A tyrosine in a helix, followed closely by a pair of prolines, is the landmark of this site on a TF-B3 domain-containing protein from Malvaceae. Nearby lie loops carrying several acidic residues. The binder is a nanobody, numbered sequentially rather than by an antibody scheme. All structures and outcomes here are model predictions, so experiments could tell a different story.

Target sequence: MTKAIVSKQLKTTDIEKRLTIPSKSLKYFPPLDGNHVVQFKARDESGHHWKFQIYTRKGKRYLKPVLTKGWREFVCTKELTIGDKVEFYMEEKEQGEAMYSVRVFRAVRIFGRIVAYVLDHKSS

Starting nanobody: EVQLVESGGGLVQPGGSLRLSCAASGRTSSIFIMGWFRQAPGKGRELVASIFVGTGRTYYPDSVEGRFTISRDNAKRMVYLQMNSLRAEDTAVYYCAATNGVSIRSDVSYWGQGTQVTVSS

Predicted structure:
Amino acid sequence: MTKAIVSKQLKTTDIEKRLTIPSKSLKYFPPLDGNHVVQFKARDESGHHWKFQIYTRKGKRYLKPVLTKGWREFVCTKELTIGDKVEFYMEEKEQGEAMYSVRVFRAVRIFGRIVAYVLDHKSS
Amino acid sequence: EVQLVESGGGLVQPGGSLRLSCAASGRTSSIFIMGWFRQAPGKGRELVASIFVGTGRTYYPDSVEGRFTISRDNAKRMVYLQMNSLRAEDTAVYYCAATNGVSIRSDVSYWGQGTQVTVSS
Repeated sequence: MTKAIVSKQLKTTDIEKRLTIPSKSLKYFPPLDGNHVVQFKARDESGHHWKFQIYTRKGKRYLKPVLTKGWREFVCTKELTIGDKVEFYMEEKEQGEAMYSVRVFRAVRIFGRIVAYVLDHKSS
Repeated sequence: EVQLVESGGGLVQPGGSLRLSCAASGRTSSIFIMGWFRQAPGKGRELVASIFVGTGRTYYPDSVEGRFTISRDNAKRMVYLQMNSLRAEDTAVYYCAATNGVSIRSDVSYWGQGTQVTVSS
């Protein structure tokens, strides 16, 4: 319903290691507060719940937040490839609750150029 | 630790207004959601306002929507509840609450001591 809190076209390092996310997206998640990590759960389009971990090194201006734990399992299960897009959403439910969801978009290519994205409803 | 201290309660006539304040101290940078609960005599605590610290997004139940406003002053570490058009049924002890988690309704990490609001002619 609302705008994605993270929207990223996947690069090689995102597929092979960890998802780099914009630091301004951190305001949508519980604060790290010196712990360098926070975990959250996100529901995909098929209803499965995924547990992810955000990591950042506090005080380092060149380091960006990344999804670490849970991300590689998600990449493998969803068979994500370079050029696919992932989007995370946060819904602020009634009574002061944050709920997260994740969507996968498959790249559509014409002459090697990505011209569109198709929402992936499939469970892997 | 986080300590929450409410102030601003008192006696007010029906139709009147009152502003509650909640001063937060300690490791307040860990807080994700803050809110106000109230407890009328013989009843349980009910959430009357909440605010997401990062986005400023607010929520109110139907019973107070349009009459109550939660706001936050990050610099002063204060959360406020502006209560307008007060009614007798708003009489309760009001509590400031905060959570480090994703749900203030089910996972309150810190409670204040409470401040009495009495709406009576």

Each mutant is compared with the reference, meaning the best design so far, beginning with the starting nanobody.

## Mutant 1: Arg27

With Arg27 to Asn in the binder's CDR1, predicted binding drops. The arginine forms a salt bridge with target Asp33 and a hydrogen bond to its backbone, whereas asparagine holds no steady contact. It is shorter and uncharged, so it probably lacks both the reach and the attraction needed here.

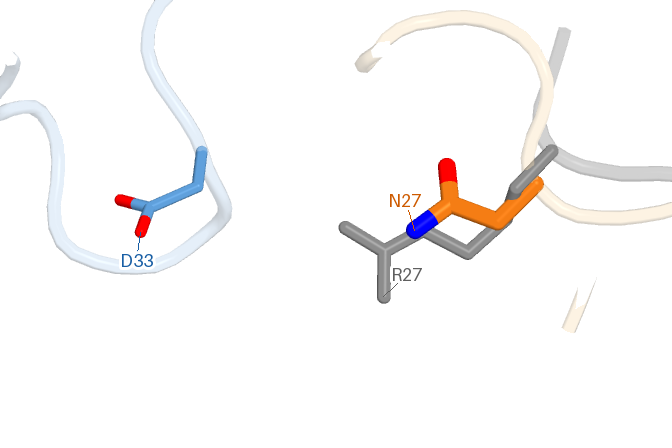
Arg27 to Asn beside target Asp33, with the old side chain gray, the new one orange and the target blue. The close-ups each come from a single predicted structure, whose polar contacts are dashed; the discussion ignores those that don't recur across predictions.

## Mutant 2: Ser50, Tyr59 and Arg105

Combining Ser50 to Tyr and Tyr59 to Arg in CDR2 with Arg105 to Trp in CDR3 gives a binder predicted to fall far short of the reference. Originally, Ser50 grazes target Gly96, Tyr59 rests on target Glu94 and Gln95, and Arg105 also lies against Gln95. The mutant has no reliable placement. Added bulk might crowd this target loop, but no single replacement can be blamed.

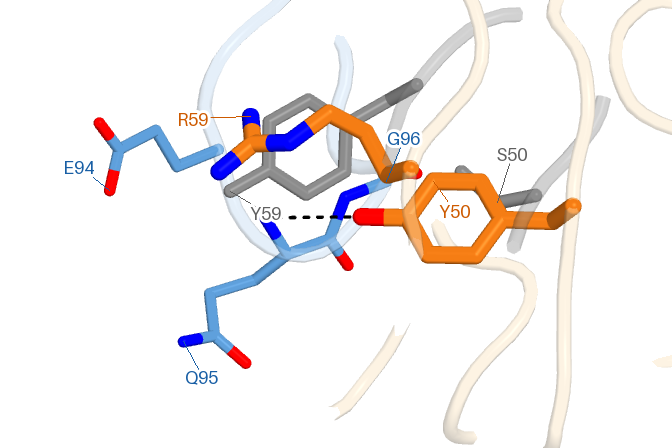
Tyr59 to Arg and Ser50 to Tyr, with target Glu94, Gln95 and Gly96.

## Mutant 3: Phe52

The change is Phe52 to Thr in CDR2, and the modelled hold on the target is looser. The ring lies against target Glu92, Glu97 and Ala98, while threonine makes no lasting contact. Binder Arg105 gains a hydrogen bond to the backbone of target Gln95, apparently too little to repay the lost packing.

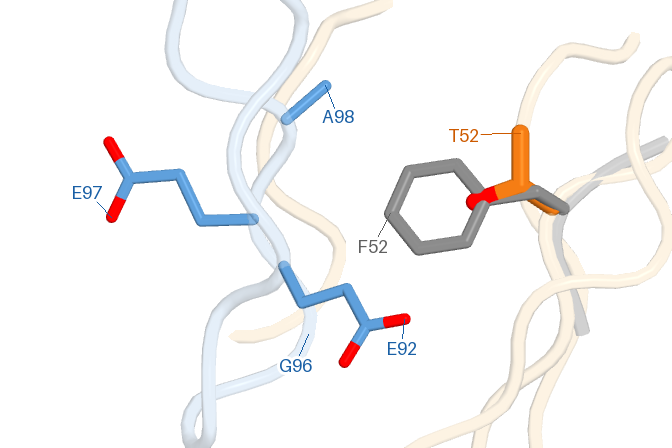
Phe52 to Thr, with target Glu92, Gly96, Glu97 and Ala98.

## Mutant 4: Ser103

Given Ser103 to Arg in CDR3, computed binding falls. Serine sits against target Glu97, and arginine keeps that contact while adding a salt bridge, so the contacts don't explain the loss. One possibility is that immobilizing and partly dehydrating a long, charged side chain costs more than the pairing returns.

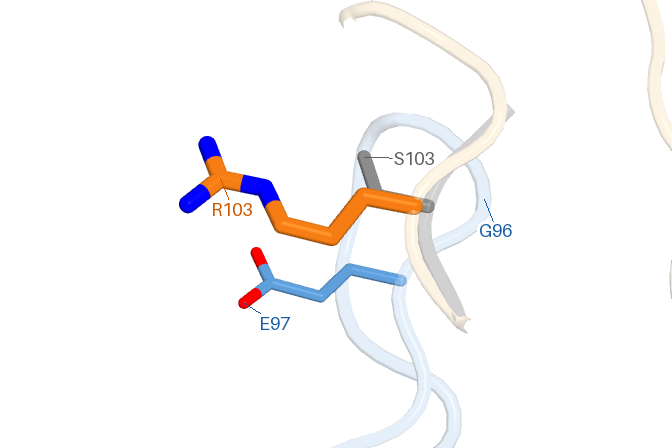
Ser103 to Arg, with target Gly96 and Glu97.

## Mutant 5: Thr55

With Thr55 to Val in CDR2, the binder is predicted to outperform the reference. Threonine touches target Tyr28 and hydrogen-bonds to target Glu92. Valine, similar in shape but without the hydroxyl, gives up that bond and settles against both Lys27 and Tyr28 of the target helix.

Nearby, binder Phe52 trades target Glu92 for Met90, and binder Arg57 gains a hydrogen bond to the Met90 backbone. A nonpolar group seems to suit the tyrosine ring and the lysine's hydrocarbon stem, and may let CDR2 seat better. This mutant becomes the reference.

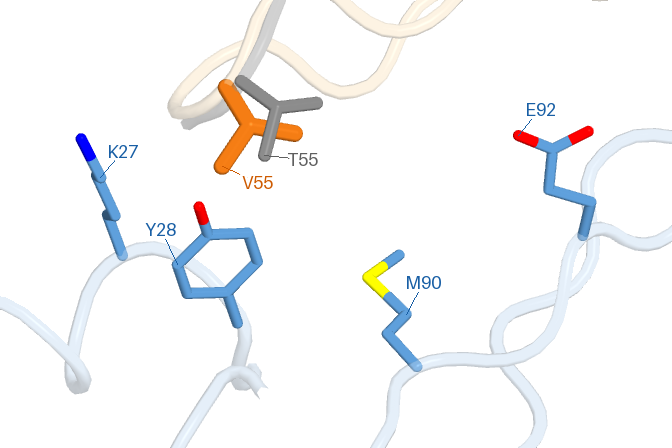
Thr55 to Val, with target Lys27, Tyr28, Met90 and Glu92.

## Mutant 6: Ser29

Here the replacement is Ser29 to Arg in CDR1, and the expected hold is neither tighter nor looser. Serine hydrogen-bonds to target Asp33, while arginine only brushes target Pro31 and Asp33. General charge attraction may offset the missing bond. The reference keeps serine.

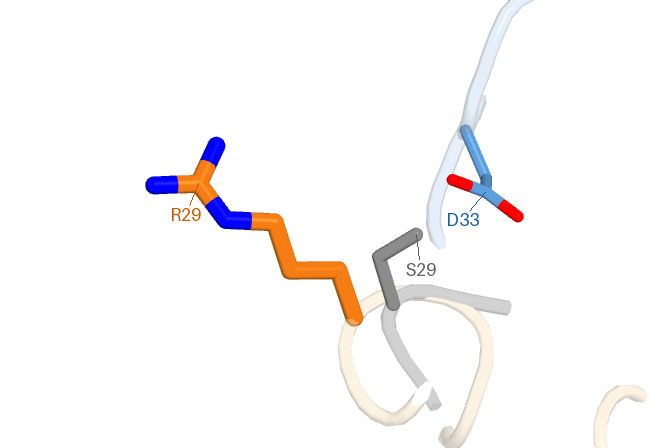
Ser29 to Arg beside target Asp33.

## Mutant 7: Phe52

Predicted binding drops sharply with Phe52 to Tyr. In the reference, this CDR2 ring nestles against target Met90, Glu97 and Ala98, but the mutant cannot be positioned with confidence. The only addition is a hydroxyl, which suggests that the ring's tip has no spare room or no partner for a polar group.

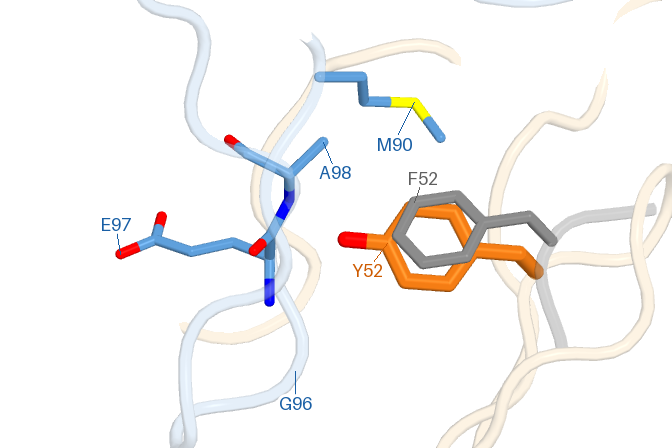
Phe52 to Tyr, with target Met90, Gly96, Glu97 and Ala98.

## Mutant 8: Ile31, Arg57 and Ser103

Taken together, Ile31 to Leu in CDR1, Arg57 to Trp in CDR2 and Ser103 to Pro in CDR3 are computed to do far worse than the reference. Ile31 scarcely meets target Pro31, Arg57 leans on target Met90 and bonds to its backbone, and Ser103 touches target Glu97. No dependable complex emerges for the mutant. Tryptophan may not reproduce arginine's bond, and proline could distort CDR3, but these effects cannot be separated.

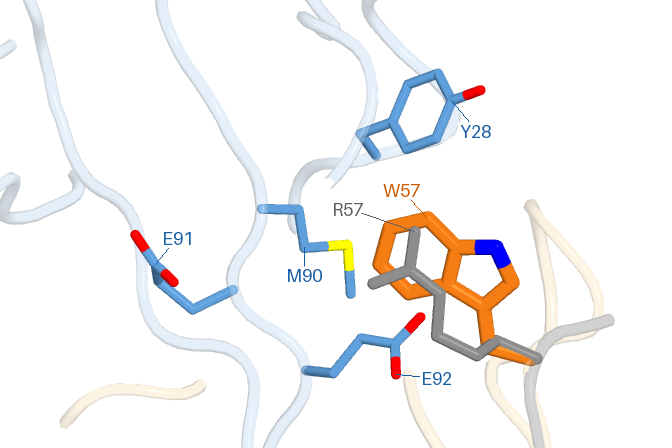
Arg57 to Trp, laid onto the reference pose, with target Tyr28, Met90, Glu91 and Glu92.

## Mutant 9: Phe32

Changing Phe32 to Met in CDR1 leaves the modelled hold much looser. The phenylalanine fits against target Tyr28, Phe29, Pro30, Pro31 and Ala98, and with methionine the binding arrangement becomes uncertain. Proline rings stack well on aromatic faces, so a flexible chain is probably a poor substitute even though it is hydrophobic.

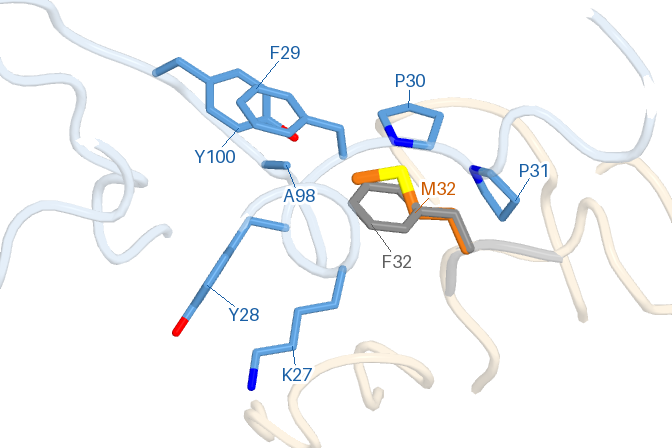
Phe32 to Met, laid onto the reference pose, with the target's Lys27 to Pro31 stretch, Ala98 and Tyr100.

## Mutant 10: Ser103

With Ser103 to His, binding is expected to decline. Histidine keeps serine's contact with target Glu97 and adds a hydrogen bond to it. Binder Phe52 and Tyr59 now reach target Gly96, and binder Arg105 bonds through its backbone to Glu97.

However, binder Ile104 loses its packing and backbone pairing with Gly96, and binder Arg57 loses its bond to target Met90. The larger side chain seems to buy local contacts at the expense of the surrounding fit.

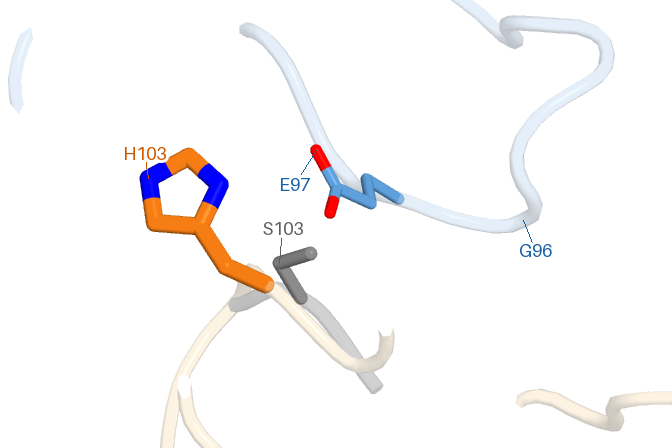
Ser103 to His, with target Gly96 and Glu97.

## Mutant 11: Tyr59

Assessed with Tyr59 to Asp, the binder is predicted to trail the reference badly. The CDR2 tyrosine lies against target Gln95, while the aspartate mutant finds no convincing position. It likely suffers both from losing a broad ring and from bringing negative charge toward a glutamate-rich loop.

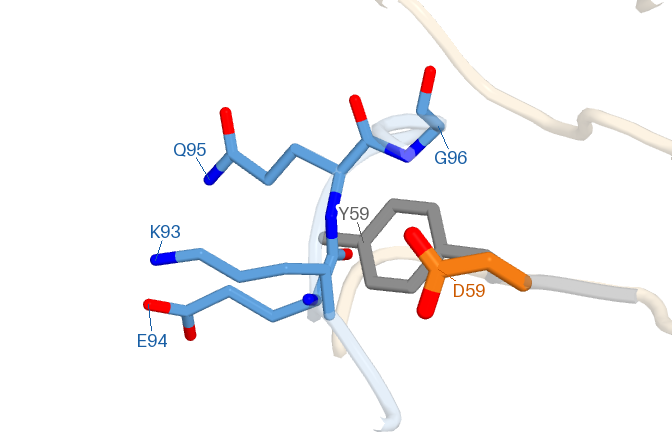
Tyr59 to Asp, laid onto the reference pose, with target Lys93, Glu94, Gln95 and Gly96.

## Mutant 12: Arg105

The replacement is Arg105 to His in CDR3, and the computed grip loosens. Arginine both touches and hydrogen-bonds to target Gln95, whereas histidine only touches it. Binder Arg57 also loses its bond to the target Met90 backbone. A shorter, mostly neutral side chain plausibly serves this acidic loop less well.

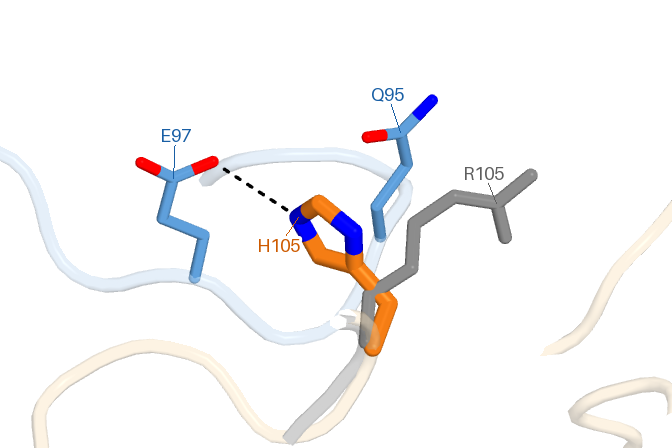
Arg105 to His, with target Gln95 and Glu97.

## Mutant 13: Ser29, Tyr59 and Val102

With Ser29 to Arg in CDR1, Tyr59 to Trp in CDR2 and Val102 to Phe in CDR3, predicted binding rises. Arg29 now forms a salt bridge with target Asp33 in place of serine's hydrogen bond, and Trp59 rests on target Gln95 as tyrosine does. Phe102 keeps valine's contact with target Pro30 and its backbone pairing with target Ala98, while extending to target Phe40 and Tyr100.

That aromatic packing is an attractive explanation, especially as Ser29 to Arg alone is neutral in the prediction. Still, neither Phe102 nor Trp59 is tested separately, so the gain belongs to the set. All three are carried into the new reference.

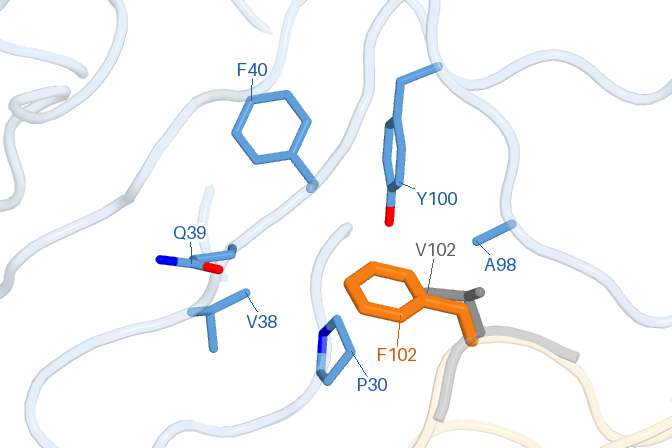
Val102 to Phe, with target Pro30, Val38, Gln39, Phe40, Ala98 and Tyr100.

## Mutant 14: Phe32

Given Phe32 to Val, the binder is expected to perform far below the reference. The ring's packing on target Tyr28 through Pro31 and Ala98 gives way to a complex that cannot be modelled confidently. Valine is probably too small to span this patch and, like methionine, offers no aromatic face.

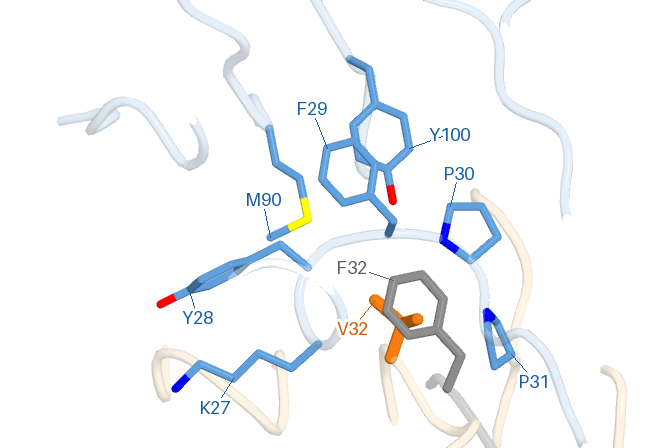
Phe32 to Val, with the target's Lys27 to Pro31 stretch, Met90 and Tyr100.

## Mutant 15: Ser103

For Ser103 to Gly, the predicted hold is about unchanged. Serine's packing on target Glu97 dwindles to a glancing contact with Gly96 and Glu97, and binder Phe52 also leaves Glu97. In exchange, binder Arg105 bonds to that glutamate through its backbone, and binder Ser106 through both backbone and side chain. These shifts seem to cancel, and the reference retains serine.

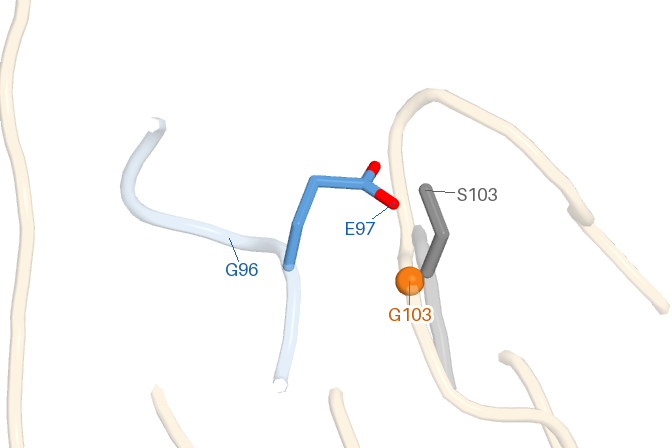
Ser103 to Gly, with target Gly96 and Glu97.

## Mutant 16: Phe52

Modelled binding stays level with Phe52 to Ile. Isoleucine keeps the contact with target Met90 but not those with Glu97 and Ala98, and binder Arg29 loses its salt bridge to target Asp33. The contacts alone don't account for this tolerance, though nonpolar packing on Met90 may be the main job here. Phe52 stays in the reference.

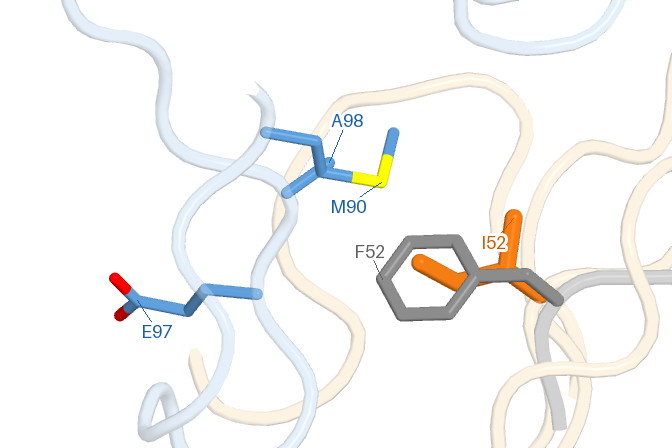
Phe52 to Ile, with target Met90, Glu97 and Ala98.

## Mutant 17: Phe52, Arg57 and Trp59

With Phe52 to Leu, Arg57 to Lys and Trp59 to Phe, all in CDR2, the binder is computed to underperform the reference by a wide margin. Leu52 keeps target Met90 but loses Glu97 and Ala98. Lys57 still touches target Glu92, but leaves Met90 and bonds to the backbone of Glu91 instead. Phe59 remains on target Gln95. Each replacement looks conservative, yet together they may undermine the loop's fit, and their individual shares are unknown.

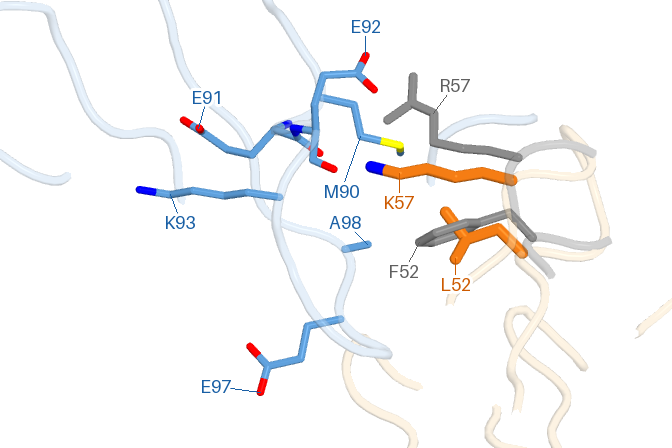
Arg57 to Lys and Phe52 to Leu, with the target's Met90 to Lys93 stretch, Glu97 and Ala98.

## Mutant 18: Phe32

The change is Phe32 to Tyr, and the predicted hold is far looser. Tyrosine retains all of phenylalanine's packing partners and adds hydrogen bonds to target Tyr100 and the backbone of target Tyr28. Binder Arg105 also gains a bond to target Gln95. Nothing in these contacts explains the drop, although burying a hydroxyl can cost more than its bonds recover.

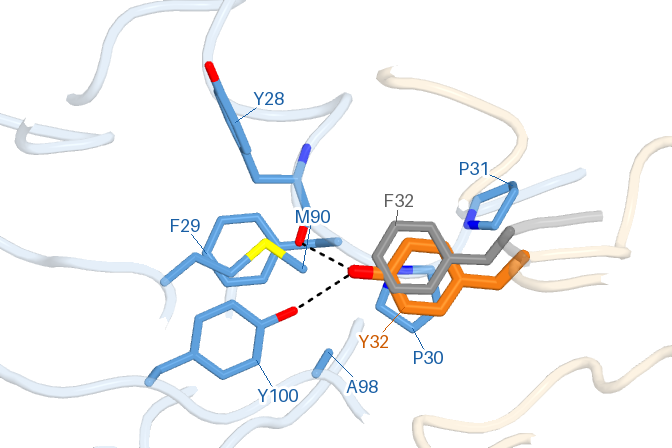
Phe32 to Tyr, with the target's Tyr28 to Pro31 stretch, Met90, Ala98 and Tyr100.

## The final design and what the target wants

The best design is mutant 13, which carries Ser29 to Arg, Thr55 to Val, Tyr59 to Trp and Val102 to Phe. It is predicted to bind far better than the starting nanobody, with a confidently modelled interface.

Final sequence: EVQLVESGGGLVQPGGSLRLSCAASGRTRSIFIMGWFRQAPGKGRELVASIFVGVGRTWYPDSVEGRFTISRDNAKRMVYLQMNSLRAEDTAVYYCAATNGFSIRSDVSYWGQGTQVTVSS

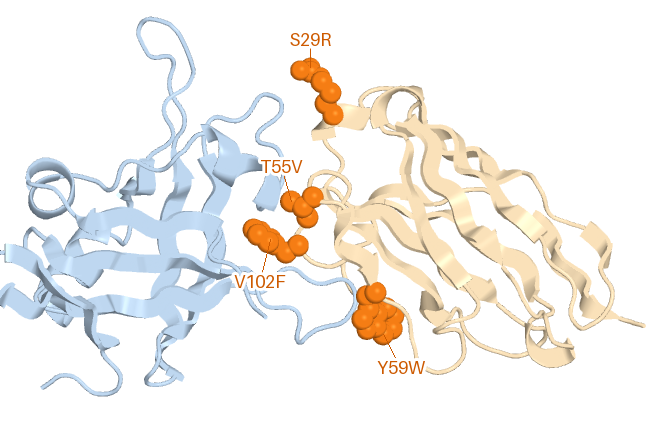
The whole final complex, with the target pale blue, the binder pale orange and side chains that differ from the start as orange spheres.

The predictions favor a nonpolar center built around binder Phe32, which covers the target's tyrosine and proline patch and tolerates none of the substitutes tried. Binder position 55 prefers valine to threonine against the target helix, and position 52 takes phenylalanine or isoleucine against target Met90. Binder Phe102 and Trp59, supported only as part of a combination, supply aromatic faces toward target Phe40 and Tyr100 and toward target Gln95, respectively.

Around that center, the models favor keeping binder Arg27 at target Asp33 and binder Arg105 at target Gln95. Binder Arg57 is sensible to retain, though it is never changed alone, while Arg29 appears optional. Binder position 103 should stay small, and the CDR3 backbone pairings with target Gly96 and Ala98 look worth preserving.

In the binder, the predictions argue against a hydroxyl on the ring at 32 or 52, threonine at 52, aspartate at 59 and bulk at 103. On this surface, an extra hydrogen bond or salt bridge is not enough reason to expect tighter binding.